Q: The target is a YecR family lipoprotein from Pasteurellaceae: MKKLLMAACIVGLLTACASEQKRYVATGGSKADGVINLSYEQRYYERSSPNPNQGLRLAQKRCRQWGYQNAERFSGHTSKCNQVRGHKCLSYLITVQYQCF

The starting nanobody, numbered sequentially, is: QVQLQESGGGLVQPGGSLRLSCAASGSISRINAMGWYRQAPGKQREPVAISFSGGRTKYAEPVKGRFTISRDNAQNKVYLQMNSLKPEDTAVYYCWLLPYGRTTASWGQGTQVTVSS

Backbone model:
């Protein structure tokens, strides 16, 4: 009984670890310079990140609304502490950038 | 503050070639991208060629196969080789530089390219 529950929980955790899927949201940019900032919040205990294709489609849509044709993701990301308790950061705002072209 | 200086524009016949140069000077932090935009009279400024840090390049569709962007990272220069020029390529060409982590780029003053018989 416990072994079945633990096995189902472990398998369920692996397959359901993305049950709360994070999403990129537009948090900034510059139309004149053709830059889009996309961000999401990540709590200190989380390892999930948004679907890269969701981010790409959002950036492309924003770029096209500005009159560009497409978007290309810059390498890397920035991380900023979003919530603090005492000396500990509880969550991070993770930002990636796209170049419109 | 970054200053950009373009050179190499001019008048050329259809089918001809030009090479644009852009030198960056001033307080230059890590560069995320450099490249070229252009603006024809009465039209919006549009990207032409972009060189990303890491070596990837992107071109606007009308110039693919005819234009080549290259970089000298040691001297913070970017070049645009323009071959098989057409009257439609007539525009002011602007050098452009985006520092790492910034959303606001530096822009040059522009150099005129005129393709005419």
């Amino acid at each position: 009984m416990k072994k079945l529950l633990m096995a189902a929980c472990i398998v369920g955790l692996l397959t359901a670890c993305a049950s709360e899927q994070k999403r990129y949201v537009a948090t900034g940019g510059s139309k004149a310079d053709g830059v889009i900032n996309l961000s999401y919040e990540q709590r200190y205990y989380e390892r999930s990140s948004p679907n890269p294709n969701q981010g790409l489609r959002l950036a492309q849509k924003r770029c096209r609304q500005w009159g560009y044709q497409n978007a290309e993701r810059f390498s890397g990301h920035t991380s900023k502490c979003n919530q603090v308790r005492g000396h500990k950061c509880l969550s991070y705002l993770i930002t990636v950038q796209y170049q419109c072209f | 503050q970054v200053q950009l200086q373009e050179s190499g524009g001019g008048l050329v016949q259809p089918g001809g070639s030009l090479r644009l140069s852009c030198a960056a000077s001033g307080s230059i932090s890590r560069i995320n991208a450099m490249g070229w935009y252009r603006q024809a009279p009465g039209k919006q400024r549009e990207p032409v060629a972009i060189s990303f840090s890491g070596g990837r390049t992107k071109y606007a569709e009308p110039v693919k196969g005819r234009f080549t962007i290259s970089r000298d990272n040691a001297q913070n220069k970017v070049y645009l080789q323009m071959n098989s020029l057409k009257p439609e390529d007539t525009a002011v060409y602007y050098c452009w530089l985006l520092p790492y982590g910034r959303t606001t780029a530096s822009w040059g003053q522009g150099t005129q390219v005129t393709v005419s018989s």

A: All structures and binding effects here are computed rather than measured.

Q: The first step mutates the binder from I to Q at position 50 and T to G at 104. What should happen to target engagement?

A: Probably weaker engagement. I50 in CDR2 rests against target Q99, while T104 in CDR3 only grazes target D33. The variant has no reliable pose, so its contacts are unknown, and neither mutation can be singled out.

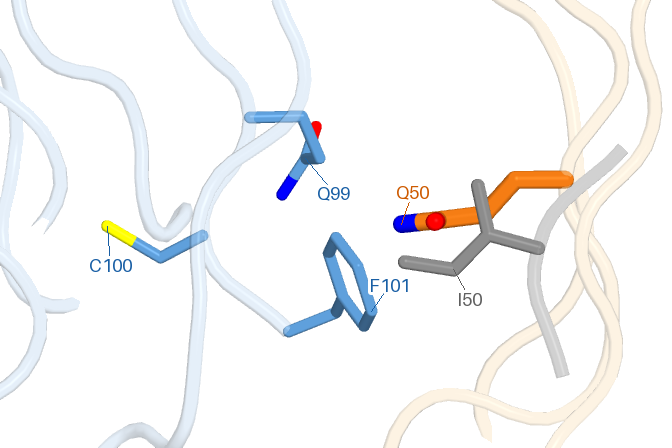
I to Q at 50 near target Q99, C100 and F101, with the old side chain gray, the new orange and target residues blue. These views use one predicted model apiece and draw its polar contacts as dashes; the text follows the consensus of the predictions, so the two can differ.

Q: Does I to T at 50, with Y to R at 100, favour or disfavour binding?

A: It is predicted to disfavour binding. Binder Y100 in CDR3 only brushes target H77 beforehand, and the new pose is uncertain. Both polar replacements for I50 fare worse, but each comes with a second mutation.

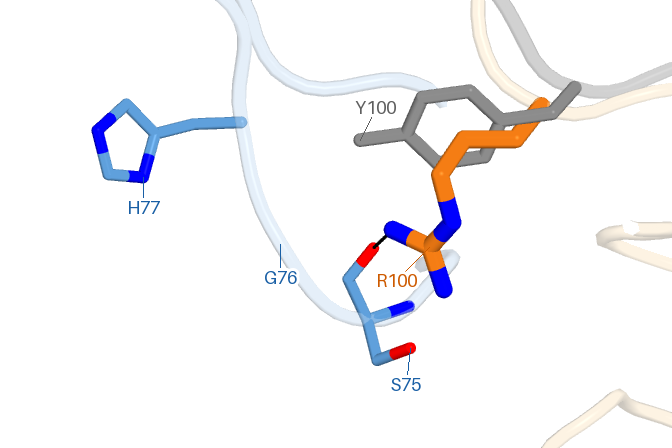
Y to R at 100 near target S75, G76 and H77.

Q: Is A to S at 33, with K to Y at 58, likely to be harmful?

A: Yes, likely harmful. A33 in CDR1 sits against target F74, and K58 in CDR2 touches target F101 and forms a salt bridge with E72. Tyrosine cannot supply that charge, which may matter, though no dependable pose confirms it.

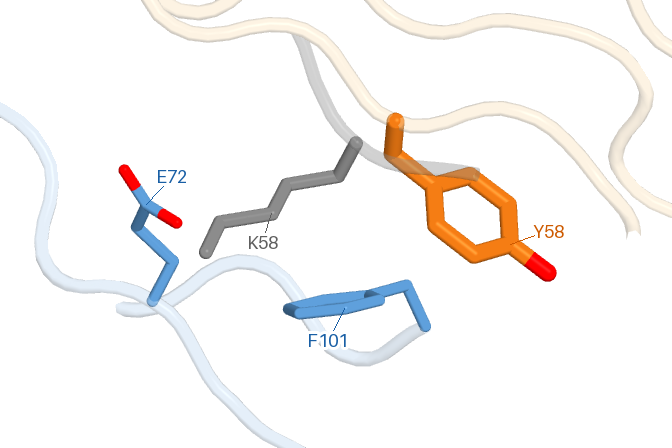
K to Y at 58 near target E72 and F101.

Q: Does F to H at 52 weaken or strengthen the grip?

A: It is predicted to weaken it. F52 in CDR2 lies against target E72, F74 and Q99. The variant's placement is unresolved, but a smaller, more polar ring plausibly suits the target's phenylalanine less well.

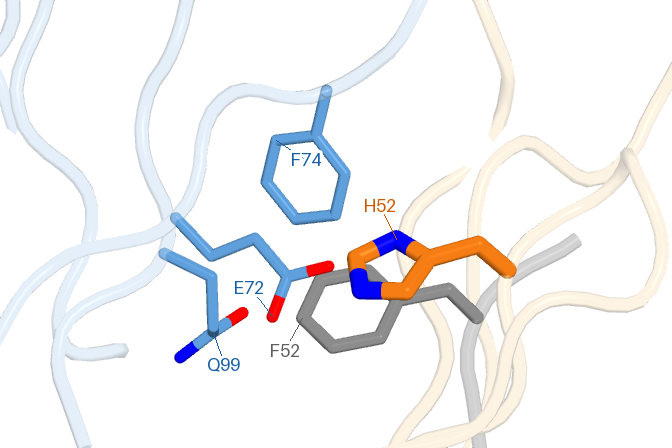
F to H at 52 near target E72, F74 and Q99.

Q: Would a variant with L to F at 98 and T to I at 104 beat the current lead?

A: Probably not; they'd be about even. L98 in CDR3 nestles against target V35 and F74. The added hydrophobic bulk yields neither a predicted gain nor a trustworthy pose, so it is not kept.

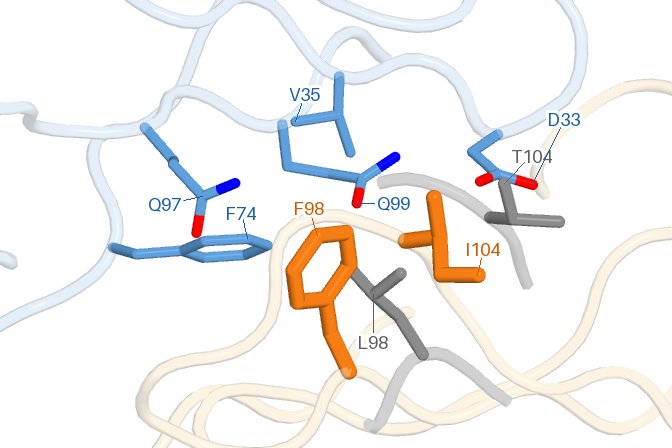
L to F at 98 and T to I at 104 near target D33, V35, F74, Q97 and Q99.

Q: If N to M at 32 were the only difference, would binding remain the same?

A: No, it is expected to decrease. N32 in CDR1 leans on target F74. Methionine is longer and lacks asparagine's hydrogen-bonding amide, but without a credible pose the cause stays open.

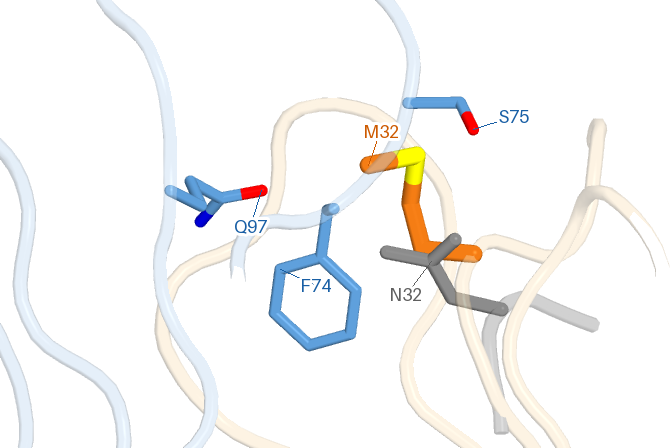
N to M at 32 near target F74, S75 and Q97.

Q: What follows from G to E at 101 with T to V at 103?

A: Probably little change in engagement. In CDR3, G101 hardly reaches target Q97, whereas E101 meets target T78. V103 keeps threonine's contacts with target G29 and V35 and adds S30. The extra contact brings no clear advantage, so the starting design remains the current lead.

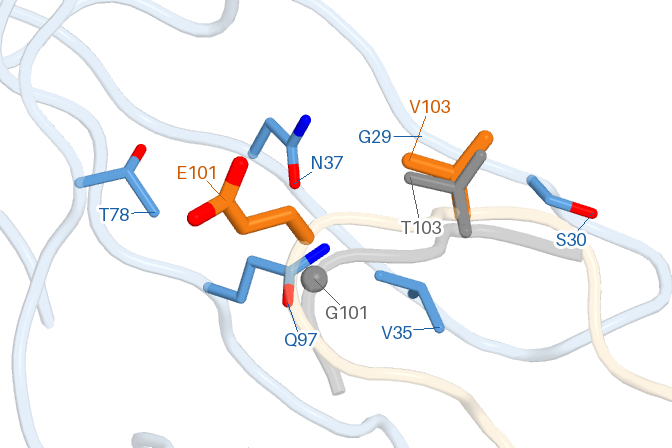
G to E at 101 and T to V at 103 near target G29, S30, V35, T78 and Q97.

Q: Does I to V at 50 favour or disfavour binding?

A: Neither, by prediction, and I50 stays. Valine is one carbon smaller but still branched and hydrophobic, which may suffice beside target Q99, although its pose is uncertain.

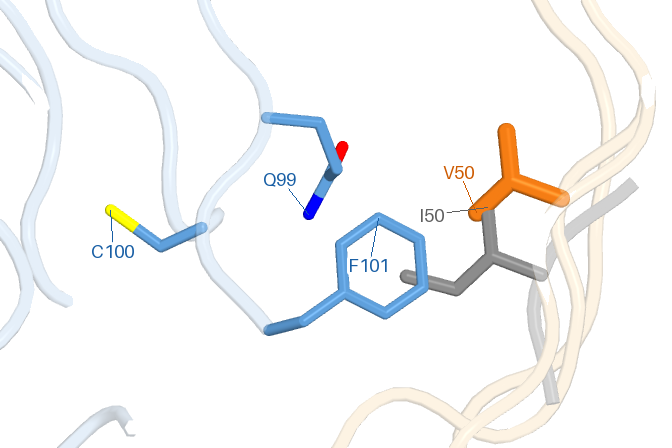
I to V at 50 near target Q99, C100 and F101.

Q: Is R to K at 56 likely to be harmful?

A: No, likely beneficial, and this becomes the current lead. R56 in CDR2 forms a salt bridge with target E72 and a hydrogen bond to the R73 backbone. K56 gives up the hydrogen bond but keeps the bridge and lies against E72, perhaps because the shorter side chain fits more snugly. Binder T104 also settles against target D33.

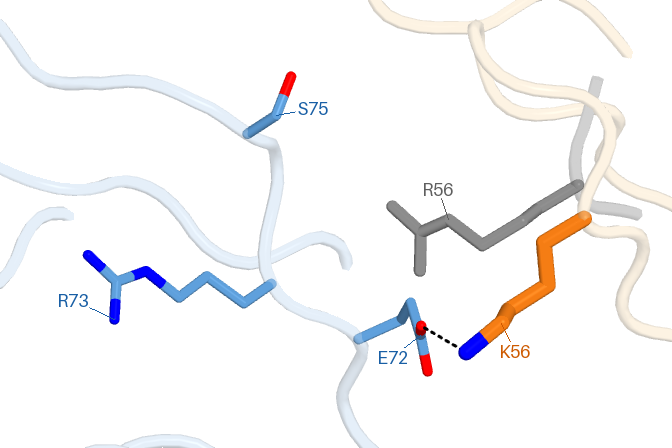
R to K at 56 near target E72, R73 and S75.

Q: Does Y to N at 100 weaken or strengthen the grip?

A: The model suggests it weakens it. In the current lead, binder Y100 hydrogen-bonds to the backbone of target H77. N100 makes no lasting contact, possibly because it is too short to reach that loop.

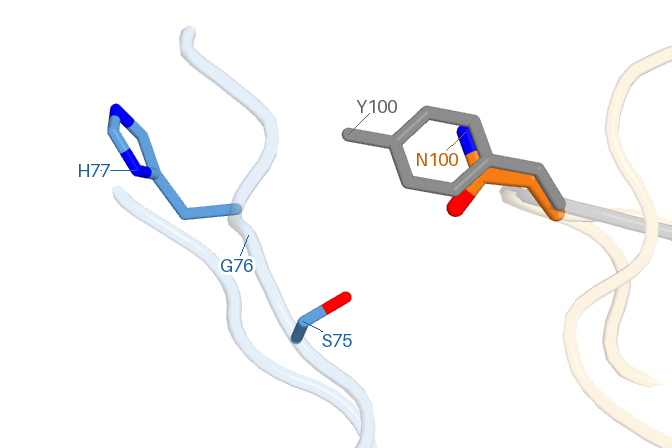
Y to N at 100 near target S75, G76 and H77.

Q: Would L to K at 98 with T to R at 104 beat the current lead?

A: Most likely, yes, and both are carried forward. K98 loses leucine's contact with target V35, stays against F74 and hydrogen-bonds to Q97, as suits a hydrocarbon stem with a polar tip. R104 loses threonine's contact with target D33 and finds no stable partner.

The pose also shifts. Binder N32 and Y37 gain hydrogen bonds to the backbones of target S75 and D33, respectively. Binder K58 loses its salt bridge, while P47 and W96 lose contact with target F101 and Q99. Neither mutation can take the credit alone.

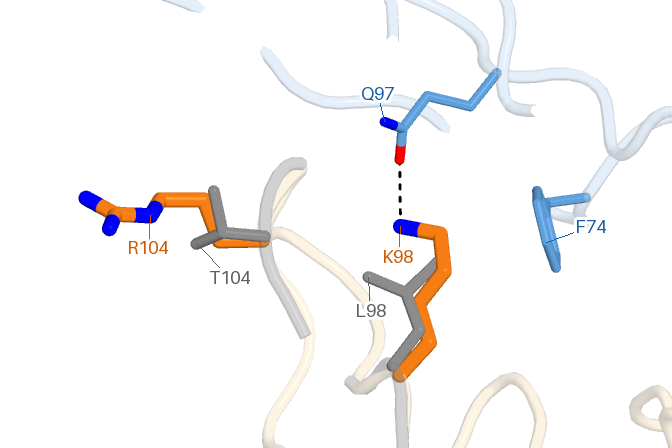
L to K at 98 and T to R at 104 near target F74 and Q97, with the old binder laid onto the new pose.

Q: With only N to D at 32, would binding remain the same?

A: No, it is predicted to increase, giving a new current lead. N32 hydrogen-bonds to the backbone of target S75. D32 bonds to the backbones of both S75 and G76 and sits against F74 and S75. A carboxylate is a good acceptor for backbone NH groups, which may explain the gain. Binder K58 also regains its bridge to target E72.

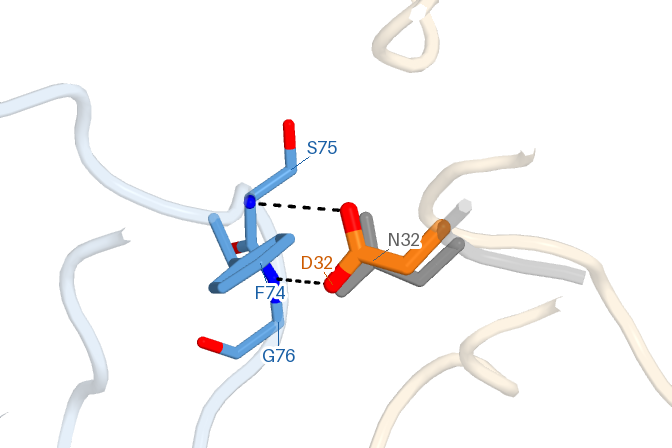
N to D at 32 near target F74, S75 and G76.

Q: What should R to K at 102 with A to K at 105 do to engagement?

A: Probably stronger engagement, and both join the current lead. At 102, either residue only skims target T78 and Q97. Further along CDR3, A105 has no persistent contact, whereas K105 lies against target D33, makes backbone hydrogen bonds with it and bonds to Q99. Binder R104 gains a salt bridge and W107 a hydrogen bond to D33, while framework R45 loses its bridge there. The contacts point toward K105, but it is not tested alone.

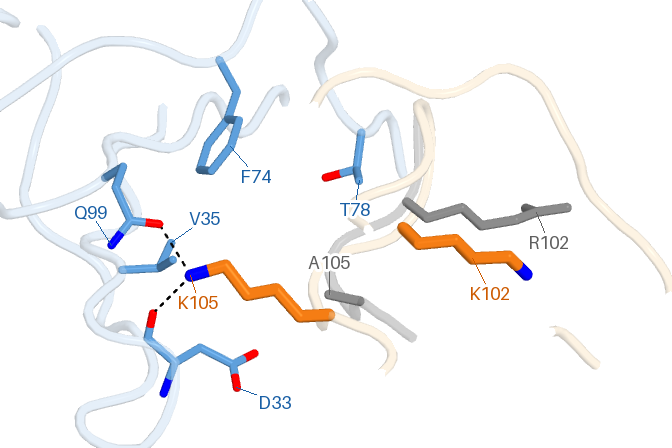
R to K at 102 and A to K at 105 near target D33, V35, F74, T78 and Q99.

Q: Does Y to F at 100 favour or disfavour binding?

A: It is predicted to do neither, so Y100 stays. Both rings rest on target S75 and G76, suggesting that the hydroxyl is dispensable in this pose.

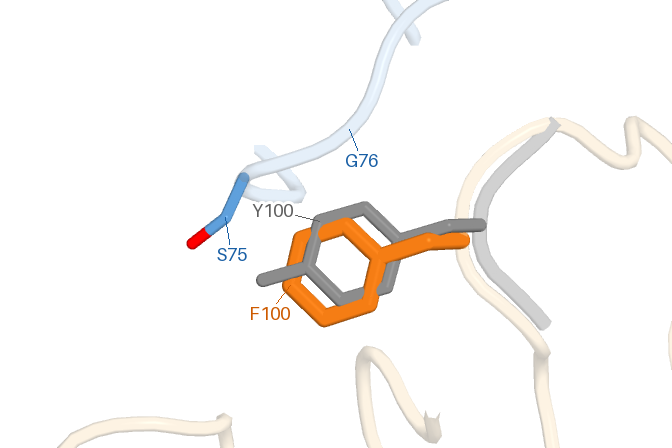
Y to F at 100 near target S75 and G76.

Q: Is R to M at 104 likely to be harmful?

A: No, likely neutral, and R104 is retained. Arginine touches target S30 and pairs with D33, while methionine holds no steady contact. Binder K105 and W107 also lose some contact with D33, but R45 recovers its salt bridge there, which may compensate.

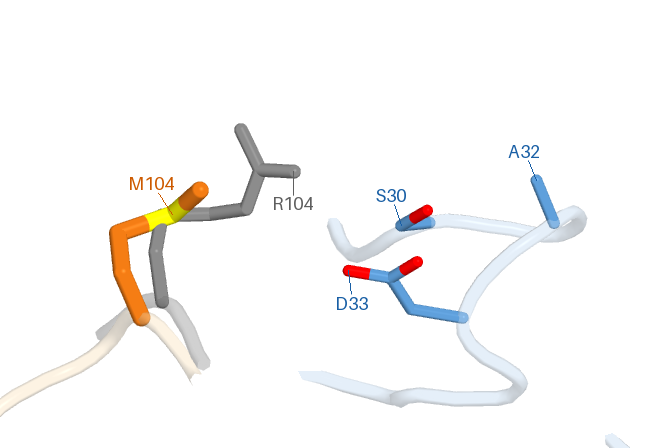
R to M at 104 near target S30, A32 and D33.

Q: Does T to I at 103, with K to N at 105, weaken or strengthen the grip?

A: It is expected to weaken it. I103 keeps threonine's backbone hydrogen bond to target Q97 and adds packing against T78 and Q97. N105, however, scarcely reaches target D33 and loses lysine's bonds to D33 and Q99. Binder R104 loses its bridge to D33 as R45 regains one. Shortening 105 is the likelier cause, though the pair is not separated.

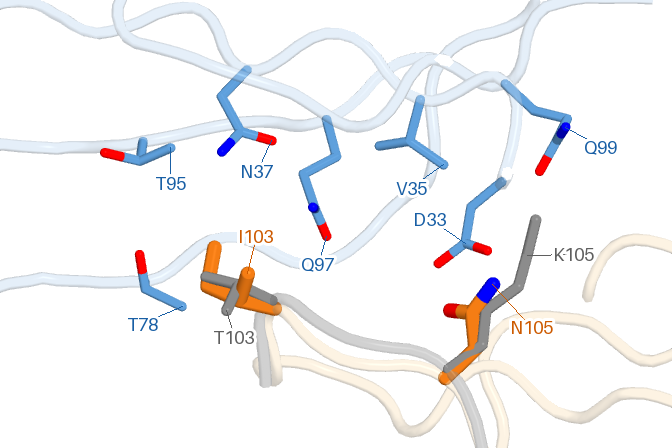
T to I at 103 and K to N at 105 near target D33, V35, T78, Q97 and Q99.

Q: Would D to K at 32 with F to L at 52 beat the current lead?

A: Probably not; it is predicted to fall far short. K32 keeps aspartate's contact with target F74 and a bond to the S75 backbone, but loses the bond to G76. L52 touches target E72 and F74, as phenylalanine does. Binder Y100 stops lying against S75 and G76, although it and binder S53 gain hydrogen bonds to S75. Charge reversal may unsettle this loop contact, but losing the ring at 52 could also contribute.

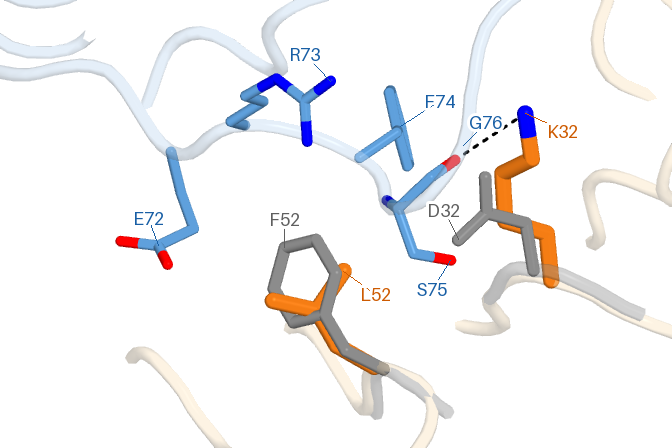
D to K at 32 and F to L at 52 near target E72, R73, F74, S75 and G76.

Q: Which design is best overall?

A: The one carrying D32, K56, K98, K102, R104 and K105. It is predicted to bind far better than the start, with moderate confidence in its interface: QVQLQESGGGLVQPGGSLRLSCAASGSISRIDAMGWYRQAPGKQREPVAISFSGGKTKYAEPVKGRFTISRDNAQNKVYLQMNSLKPEDTAVYYCWLKPYGKTRKSWGQGTQVTVSS

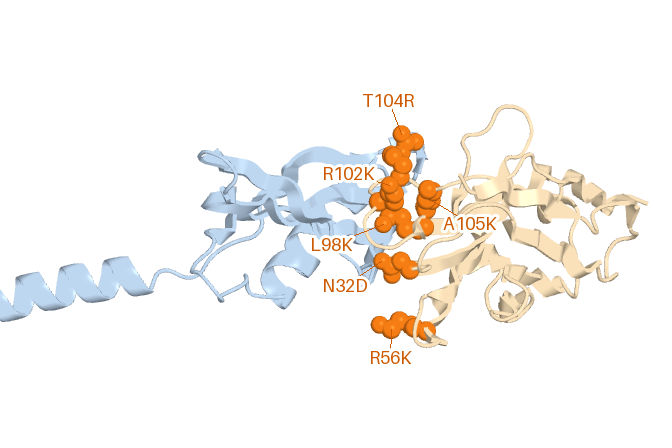
The final complex, with the target pale blue, the binder pale orange and side chains differing from the start as orange spheres.

Q: What does this target want from a binder?

A: The predictions favour covering target F74 with binder A33, F52, W96 and the stem of K98, whose tip bonds to Q97. Binder P47 and I50 lie against target F101. The target's S75–G76 loop suits a short acceptor at binder position 32, preferably aspartate, and an aromatic ring at 100. Target E72 suits lysines at 56 and 58. Target D33 is held by binder Y37, K105 and W107, with R104's charge apparently optional.

The predictions discourage methionine at 32, histidine at 52 and asparagine at 100. On evidence from paired mutations only, they also argue against lysine at 32, polar residues at 50, losing the charge at 58 and shortening K105.